The target was a HEAT repeat protein from Zetaproteobacteria, possibly a single domain of it.

Target sequence: MVEEFANDEERTLFLLETLLNKNESLQLRDSAATYLGHHDSDKALKSLIECACNDHEDARLLTACGDAIAEIWDRNKNFDIDVVLAQVAIPAQLEIRGWINSK

Starting minibinder: LTLAERLAFIIFKELARLASLKPDEAKEALKNNPLLGSIFAGALKAVKEAAKTAKSPKEFLEEMNKIIEKEAKNSGIPESDYSDFKRAFIKLVR

The two are predicted to dock like this:
């Protein structure tokens, strides 16, 4: 991300707002979801799960959310991934399961 | 399809796998795929230049997406694989 203009909290809030803005282009929302996987913010995780639970979102966005959730989980292991798997849309679920099974 | 086209298809088919790998695993896999490695390196150079001139986080994401799409198109990556290419790229550049 552009390192020179925002503190980490402002970057995270921008990414969250972009992800959750259904009027924003799919391309920006997809990028925001993927970048959020680099952050350990509780707000980032909650927003990714919220988006991932919406079956009406584009499958590519849902996959990006799943990838980001899995990345956060793999770093921290501080939440129950099975609870998340039970509620997210299929494209996100498949991505998370792929992460878990890649070992 | 020509031999070259079949080889390109096989190479670009790996994009979905790269996009789903952990960052360290994806970096290692790119060492074994010099074509994709060269494409990612070209895209990274362009994105770093855009980062120096972007006036906002939104402007940067917009420019990055344009660069990624242009590099993918110029490299012969099918449009159906652009999302996987972008996701793999973002994971690797942190």
């Amino acid at each position: 991300m552009v390192e020179e203009f925002a503190n980490d909290e402002e970057r995270t809030l921008f990414l969250l707002e972009t992800l959750l803005n259904k009027n924003e282009s799919l391309q920006l929302r997809d990028s925001a979801a993927t970048y959020l996987g680099h952050h350990d913010s509780d707000k980032a995780l909650k927003s990714l799960i919220e988006c991932a639970c919406n079956d009406h979102e584009d499958a590519r966005l849902l996959t990006a959310c799943g990838d980001a959730i899995a990345e956060i989980w793999d770093r921290n292991k501080n939440f129950d991934i099975d609870v998340v798997l039970a509620q997210v849309a299929i494209p996100a679920q498949l991505e998370i399961r792929g992460w878990i099974n890649s070992k | 399809l020509t031999l070259a086209e079949r080889l390109a298809f096989i190479i670009f088919k790996e994009l979905a796998r790269l996009a789903s790998l952990k960052p360290d695993e994806a970096k290692e896999a790119l060492k074994n795929n010099p074509l994709l490695g060269s494409i990612f390196a070209g895209a990274l150079k362009a994105v770093k230049e855009a980062a120096k001139t972007a006036k906002s986080p939104k402007e940067f994401l917009e420019e990055m997406n344009k660069i990624i799409e242009k590099e993918a198109k110029n490299s012969g990556i099918p449009e159906s694989d652009y999302s996987d290419f972008k996701r793999a790229f973002i994971k690797l550049v942190r």

Every structure and binding outcome here came from prediction, and none from measurement.

## Trial 1: M64E and R94Q

Put simply, M64E with R94Q made the binder stick more tightly in the prediction. On binder helix 4, M64 had rested against target Y35; glutamate kept that contact and added a hydrogen bond, which methionine could not readily supply. Loop residue R94 had grazed target H38, while glutamine made no lasting contact. Either substitution could have helped, and the pair became the running best.

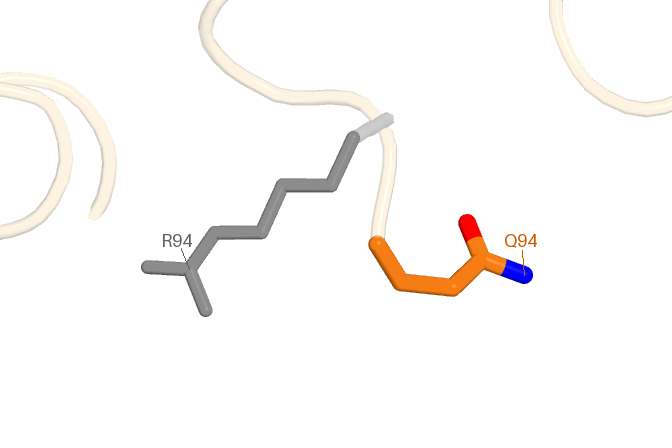
R94Q, with the old binder overlaid on the new pose, the old side chain gray, the new one orange, and no target residue (otherwise blue) near enough to draw. Dashes in these pictures mark polar contacts in a single prediction; a bond that most other predictions lack is treated as absent in the text.

## Trial 2: K58R

The computed outcome of K58R was an essentially unchanged complex. On helix 4, both side chains lay against target F14 and L28 and formed a salt bridge with target E24. A long, positively charged residue of either kind seemed adequate. Lysine stayed.

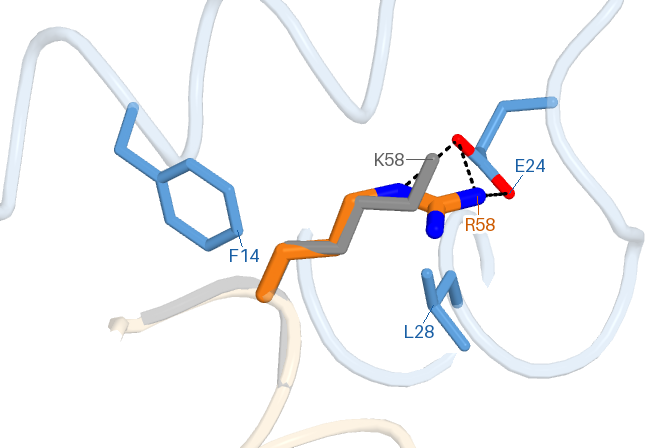
K58R beside target F14, E24 and L28.

## Trial 3: K22R

The short version for K22R: likely no change in predicted binding. Arginine preserved this loop position's salt bridge to target D74 and contact with W99, though it also approached the like-charged target K77. It was not kept.

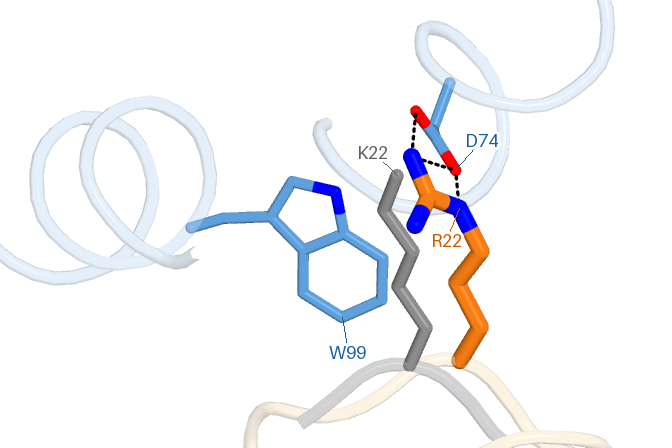
K22R beside target D74 and W99.

## Trial 4: K86R

In simulations, the K86R variant was predicted to bind about as favorably as the running best. On helix 5, lysine had hydrogen-bonded to target S31 and the backbone of Q27. Arginine still touched both but exchanged those bonds for a salt bridge with target D30, apparently an even trade. Lysine remained.

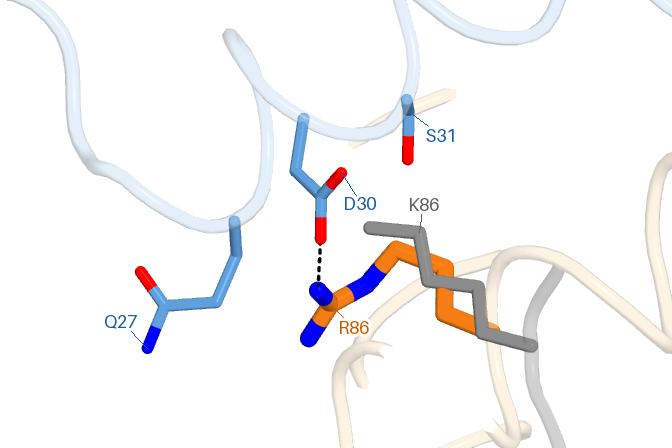
K86R beside target Q27, D30 and S31.

## Trial 5: K58Q and E64Y

Put simply, K58Q with E64Y was predicted to make the binder stick far less tightly. No reliable binding arrangement emerged, so the new contacts were unknown. Glutamine lacked the charge that paired with target E24, and tyrosine put a bulky ring where glutamate had bonded to target Y35. Either might have mattered, and both were discarded.

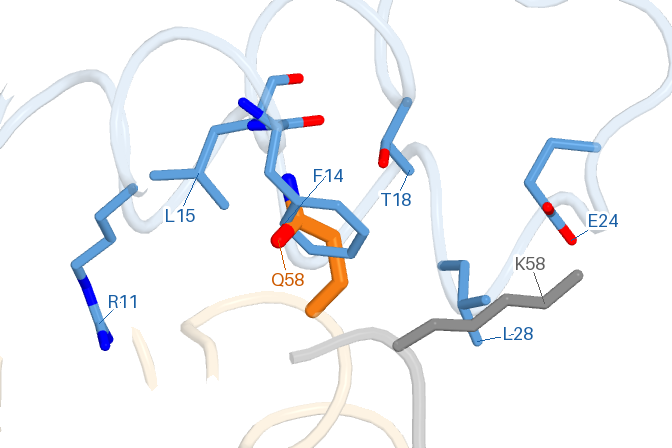
K58Q overlaid on the earlier design's pose, near target F14, E24 and L28.

## Trial 6: E69D

The modelled outcome of E69D was a complex of much the same stability. Aspartate, one carbon shorter, still hydrogen-bonded from helix 4 to target Q27, suggesting some tolerance in reach. Glutamate stayed.

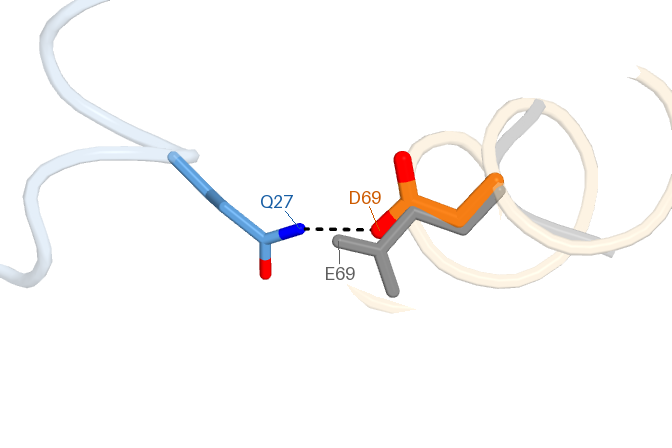
E69D beside target Q27.

## Trial 7: K58L and E64L

The short version for K58L with E64L: likely much worse binding, according to the prediction. The binder could not be placed with confidence. Leucine offered nonpolar surface, but could provide neither the salt bridge to target E24 nor the hydrogen bond to target Y35, a possible explanation. Neither substitution was retained.

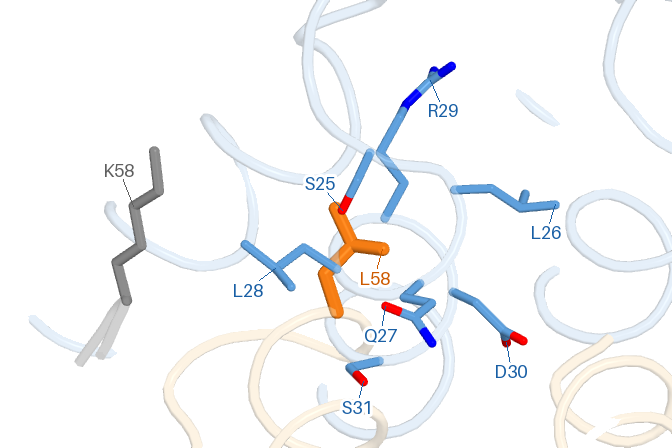
K58L overlaid on the earlier design's pose, near target Q27, L28 and S31.

## Trial 8: E62K and K86A

In simulations, the E62K and K86A variant was computed to bind far less favorably than the running best, and its placement was uncertain. E62K reversed a charge on helix 4 beside target L28, while K86A removed the amine that had bonded to target Q27 and S31. Their effects could not be separated, and both were dropped.

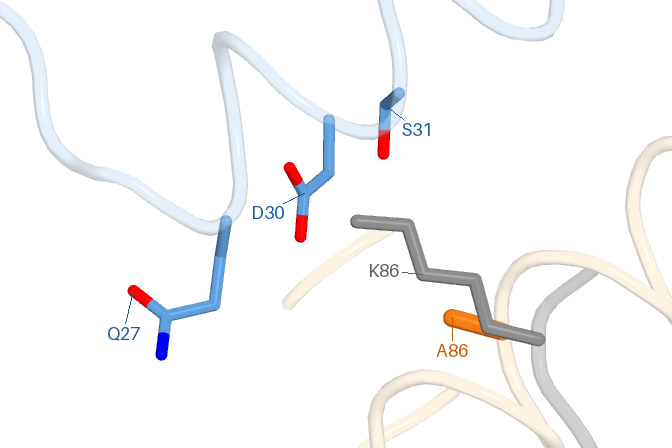
K86A beside target Q27, D30 and S31.

## Trial 9: L61F and E64L

Put simply, L61F with E64L was expected to loosen the binder's grip greatly. On helix 4, L61 had nestled among target F14, S31 and Y35. Phenylalanine may have crowded that space, while leucine at 64 again gave up the bond to target Y35. Without a trustworthy complex these remained guesses, and the pair was rejected.

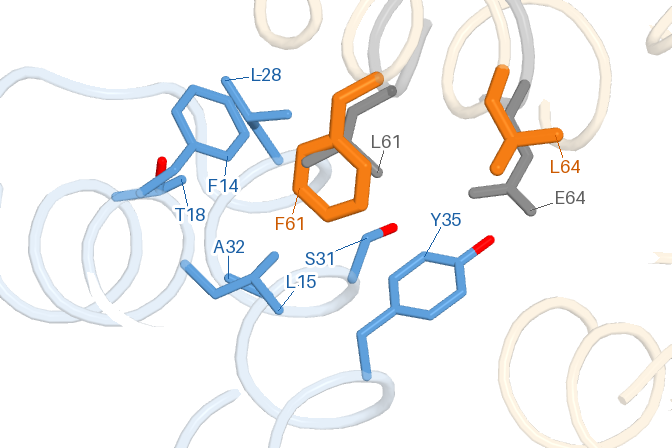
L61F and E64L near target F14, L28, S31 and Y35.

## Trial 10: A19N and I90L

The predicted outcome of A19N with I90L was a more stable complex. On helix 1, alanine had skimmed target D67 and E95, and asparagine only brushed target W99. On helix 5, leucine sat against target T34 and Y35, as isoleucine had. Binder R87 even lost its salt bridge to target E95, so the contacts did not explain the gain. This became the running best.

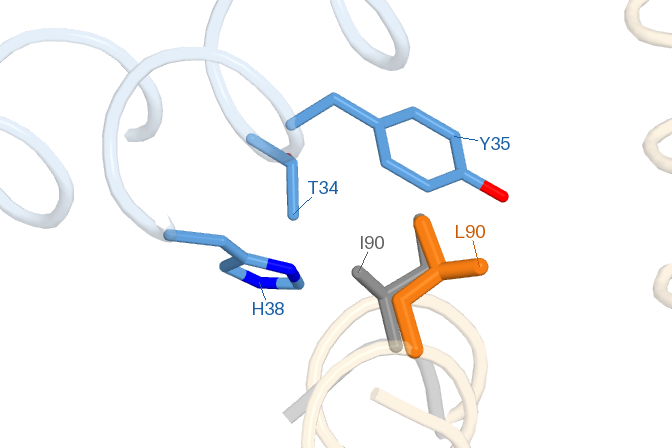
I90L beside target T34, Y35 and H38.

## Trial 11: L90I

The short version for L90I: likely better binding in the model. The restored isoleucine touched the same target residues, T34 and Y35, while neighboring binder K91 gained contact with target H38. Branching nearer the backbone may have fitted this surface better. The reversal was carried forward, and it pointed to A19N as the source of the previous gain.

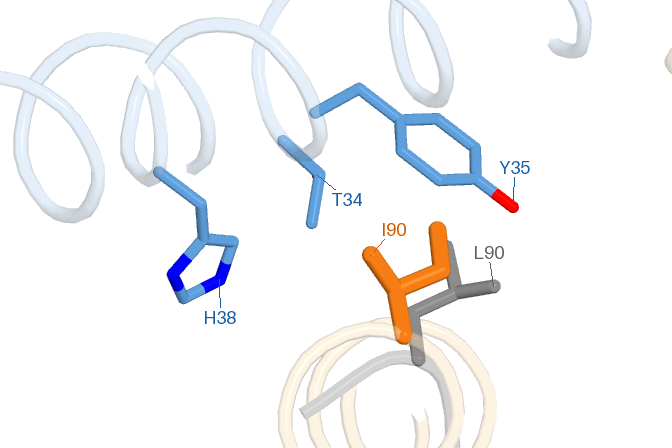
L90I beside target T34, Y35 and H38.

## Trial 12: A51L and R87K

In simulations, the A51L and R87K variant was expected to bind about as favorably as the running best. On helix 3, leucine made firmer contact with target E4 and F5 than alanine had. On helix 5, lysine kept arginine's contact with target D67 and added salt bridges to D67 and E95. Losses elsewhere, including binder A54's contact with target F5, may have offset these. Neither was adopted.

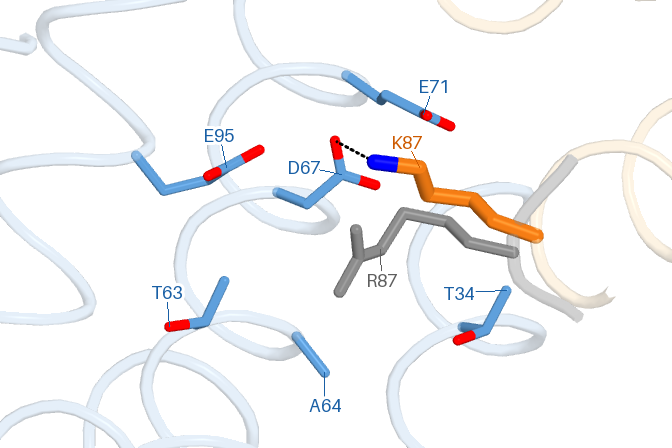
R87K near target T34, D67, E71 and E95.

## Trial 13: N19A and Q94R

Put simply, N19A with Q94R made the modelled binder stick far less tightly. Position 19 barely reached the target with either residue. Q94 by now rested against target H38; arginine did too, and gained a salt bridge to target E71, but came close to the positive target R75. Repulsion may have contributed, as may losing the favored asparagine. Both reversals were discarded.

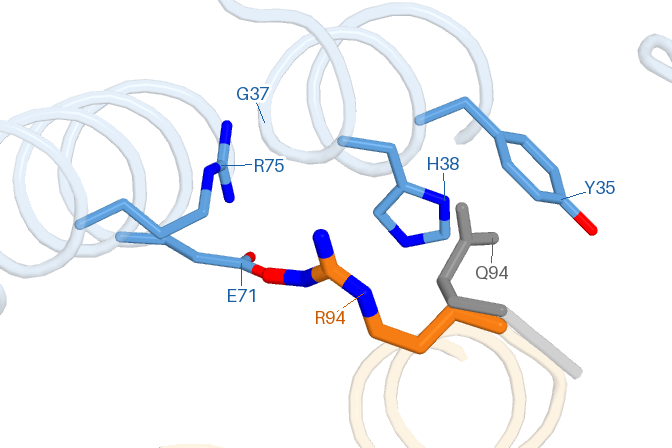
Q94R near target H38, E71 and R75.

## Trial 14: F60T and K91R

The computed outcome of F60T with K91R was a destabilized complex. On helix 4, F60 had covered target M1, V2 and F5; the small, polar threonine held none of them, and binder L44 and V47 also lost target M1. On helix 5, arginine kept lysine's salt bridge to target E71 and added one to D67, but left H38. Lost nonpolar contact was a plausible, unisolated cause. Neither was kept.

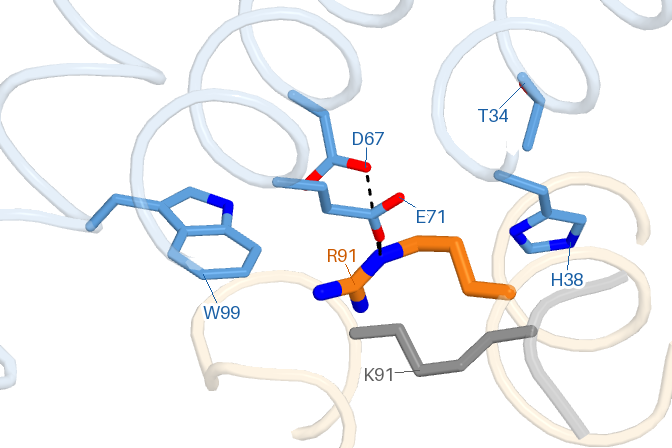
K91R near target H38, D67 and E71.

## Trial 15: P57D

The short version for P57D: likely worse predicted binding. On helix 4, proline had lain against target F5 and F14. Aspartate lost F5, although it gained contact with target M1, a hydrogen bond to the V2 backbone and a salt bridge to R11. These perhaps failed to repay the cost of placing a charge against a nonpolar patch. Proline stayed.

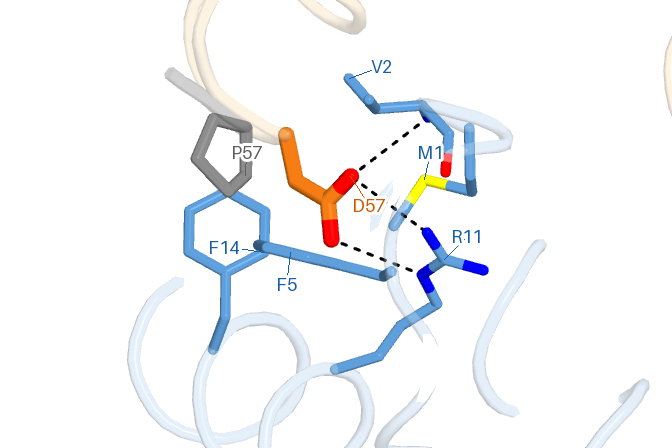
P57D near target M1, V2, F5, R11 and F14.

## Trial 16: L21K and E62F

In simulations, the L21K and E62F variant was predicted to bind less favorably than the running best. Loop residue L21 had hardly met target W99, whereas lysine lay along it and hydrogen-bonded to its backbone and to target S102. Phenylalanine at 62 largely lost glutamate's contact with target L28, and binder E69 lost its bond to target Q27. The losses may have outweighed the gains, and both substitutions were dropped.

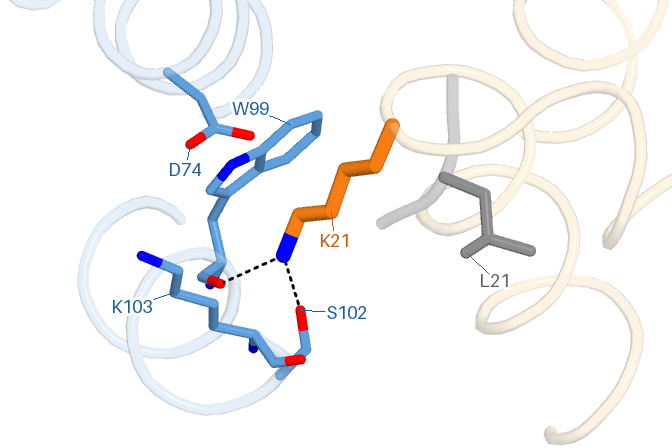
L21K, with the old binder overlaid on the new pose, near target D74, W99, S102 and K103.

## Trial 17: F60W and E64I

Put simply, F60W with E64I was predicted to weaken the binder's hold severely, leaving no dependable arrangement. Tryptophan may have been too large for the site by target M1, V2 and F5, and isoleucine could not hydrogen-bond to target Y35. Neither was tested alone or retained.

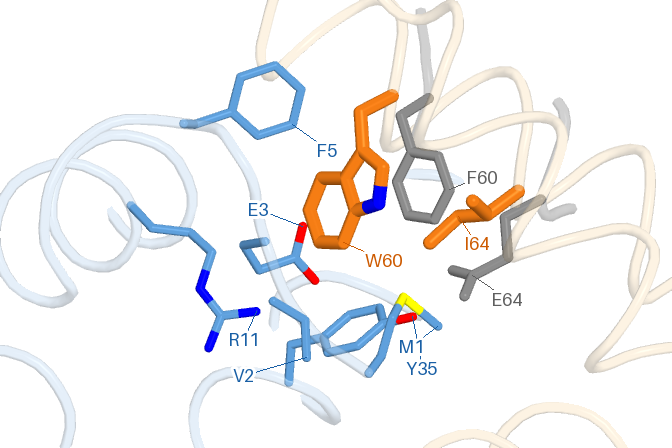
F60W and E64I near target M1, V2, F5 and Y35.

## Trial 18: F60M and E69D

The modelled outcome of F60M with E69D was a less stable complex. Methionine reached target M1 and F5 but lost V2, while aspartate preserved the bond to target Q27. Since E69D alone had been neutral earlier, the loss of phenylalanine's broad ring was the likelier cause. The running best stood.

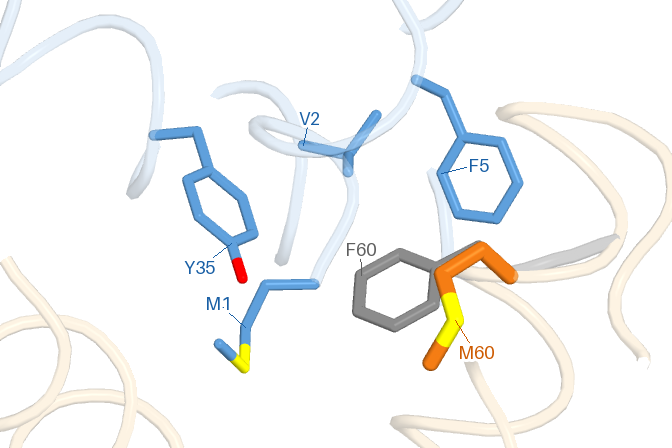
F60M near target M1, V2, F5 and Y35.

## What the predictions favored

The overall best came from trial 11 and carried A19N, M64E and R94Q. It had a confidently modelled interface and was predicted to bind far better than the start.

Final sequence: LTLAERLAFIIFKELARLNSLKPDEAKEALKNNPLLGSIFAGALKAVKEAAKTAKSPKEFLEEENKIIEKEAKNSGIPESDYSDFKRAFIKLVQ

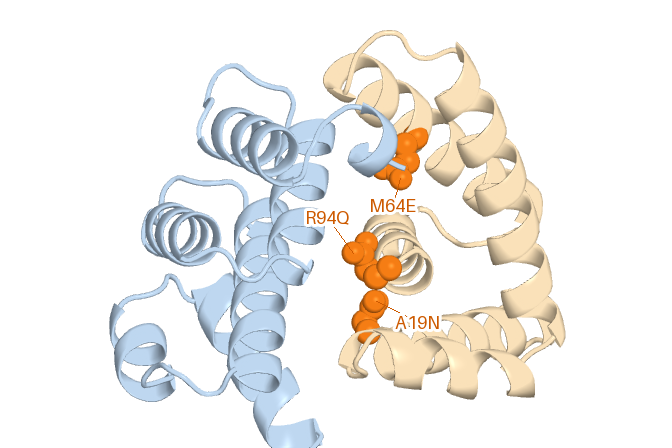
The final complex, with the target pale blue, the binder pale orange and side chains differing from the start as orange spheres.

The predictions favored a close nonpolar fit at the heart of the interface: binder P57 and F60 against the target's M1, V2, F5 and F14 patch, with L61 and I90 against target Y35. Isoleucine was preferred to leucine at 90.

Around these, they favored glutamate at binder position 64 for target Y35, a long positive residue at 58 for target E24, another at 86 for target Q27, D30 and S31, and either acid at 69 for target Q27. Asparagine at 19 was preferred for unclear reasons, and neutral glutamine at 94, near target R75, more tentatively.

They disfavored a charge at 57 and, on evidence from paired substitutions, replacing F60, enlarging L61 or E62, reversing the charge at 62, or removing the charge at 58, 64 or 86. Extra salt bridges did not reliably improve predicted binding, especially when nonpolar contact was lost along the way.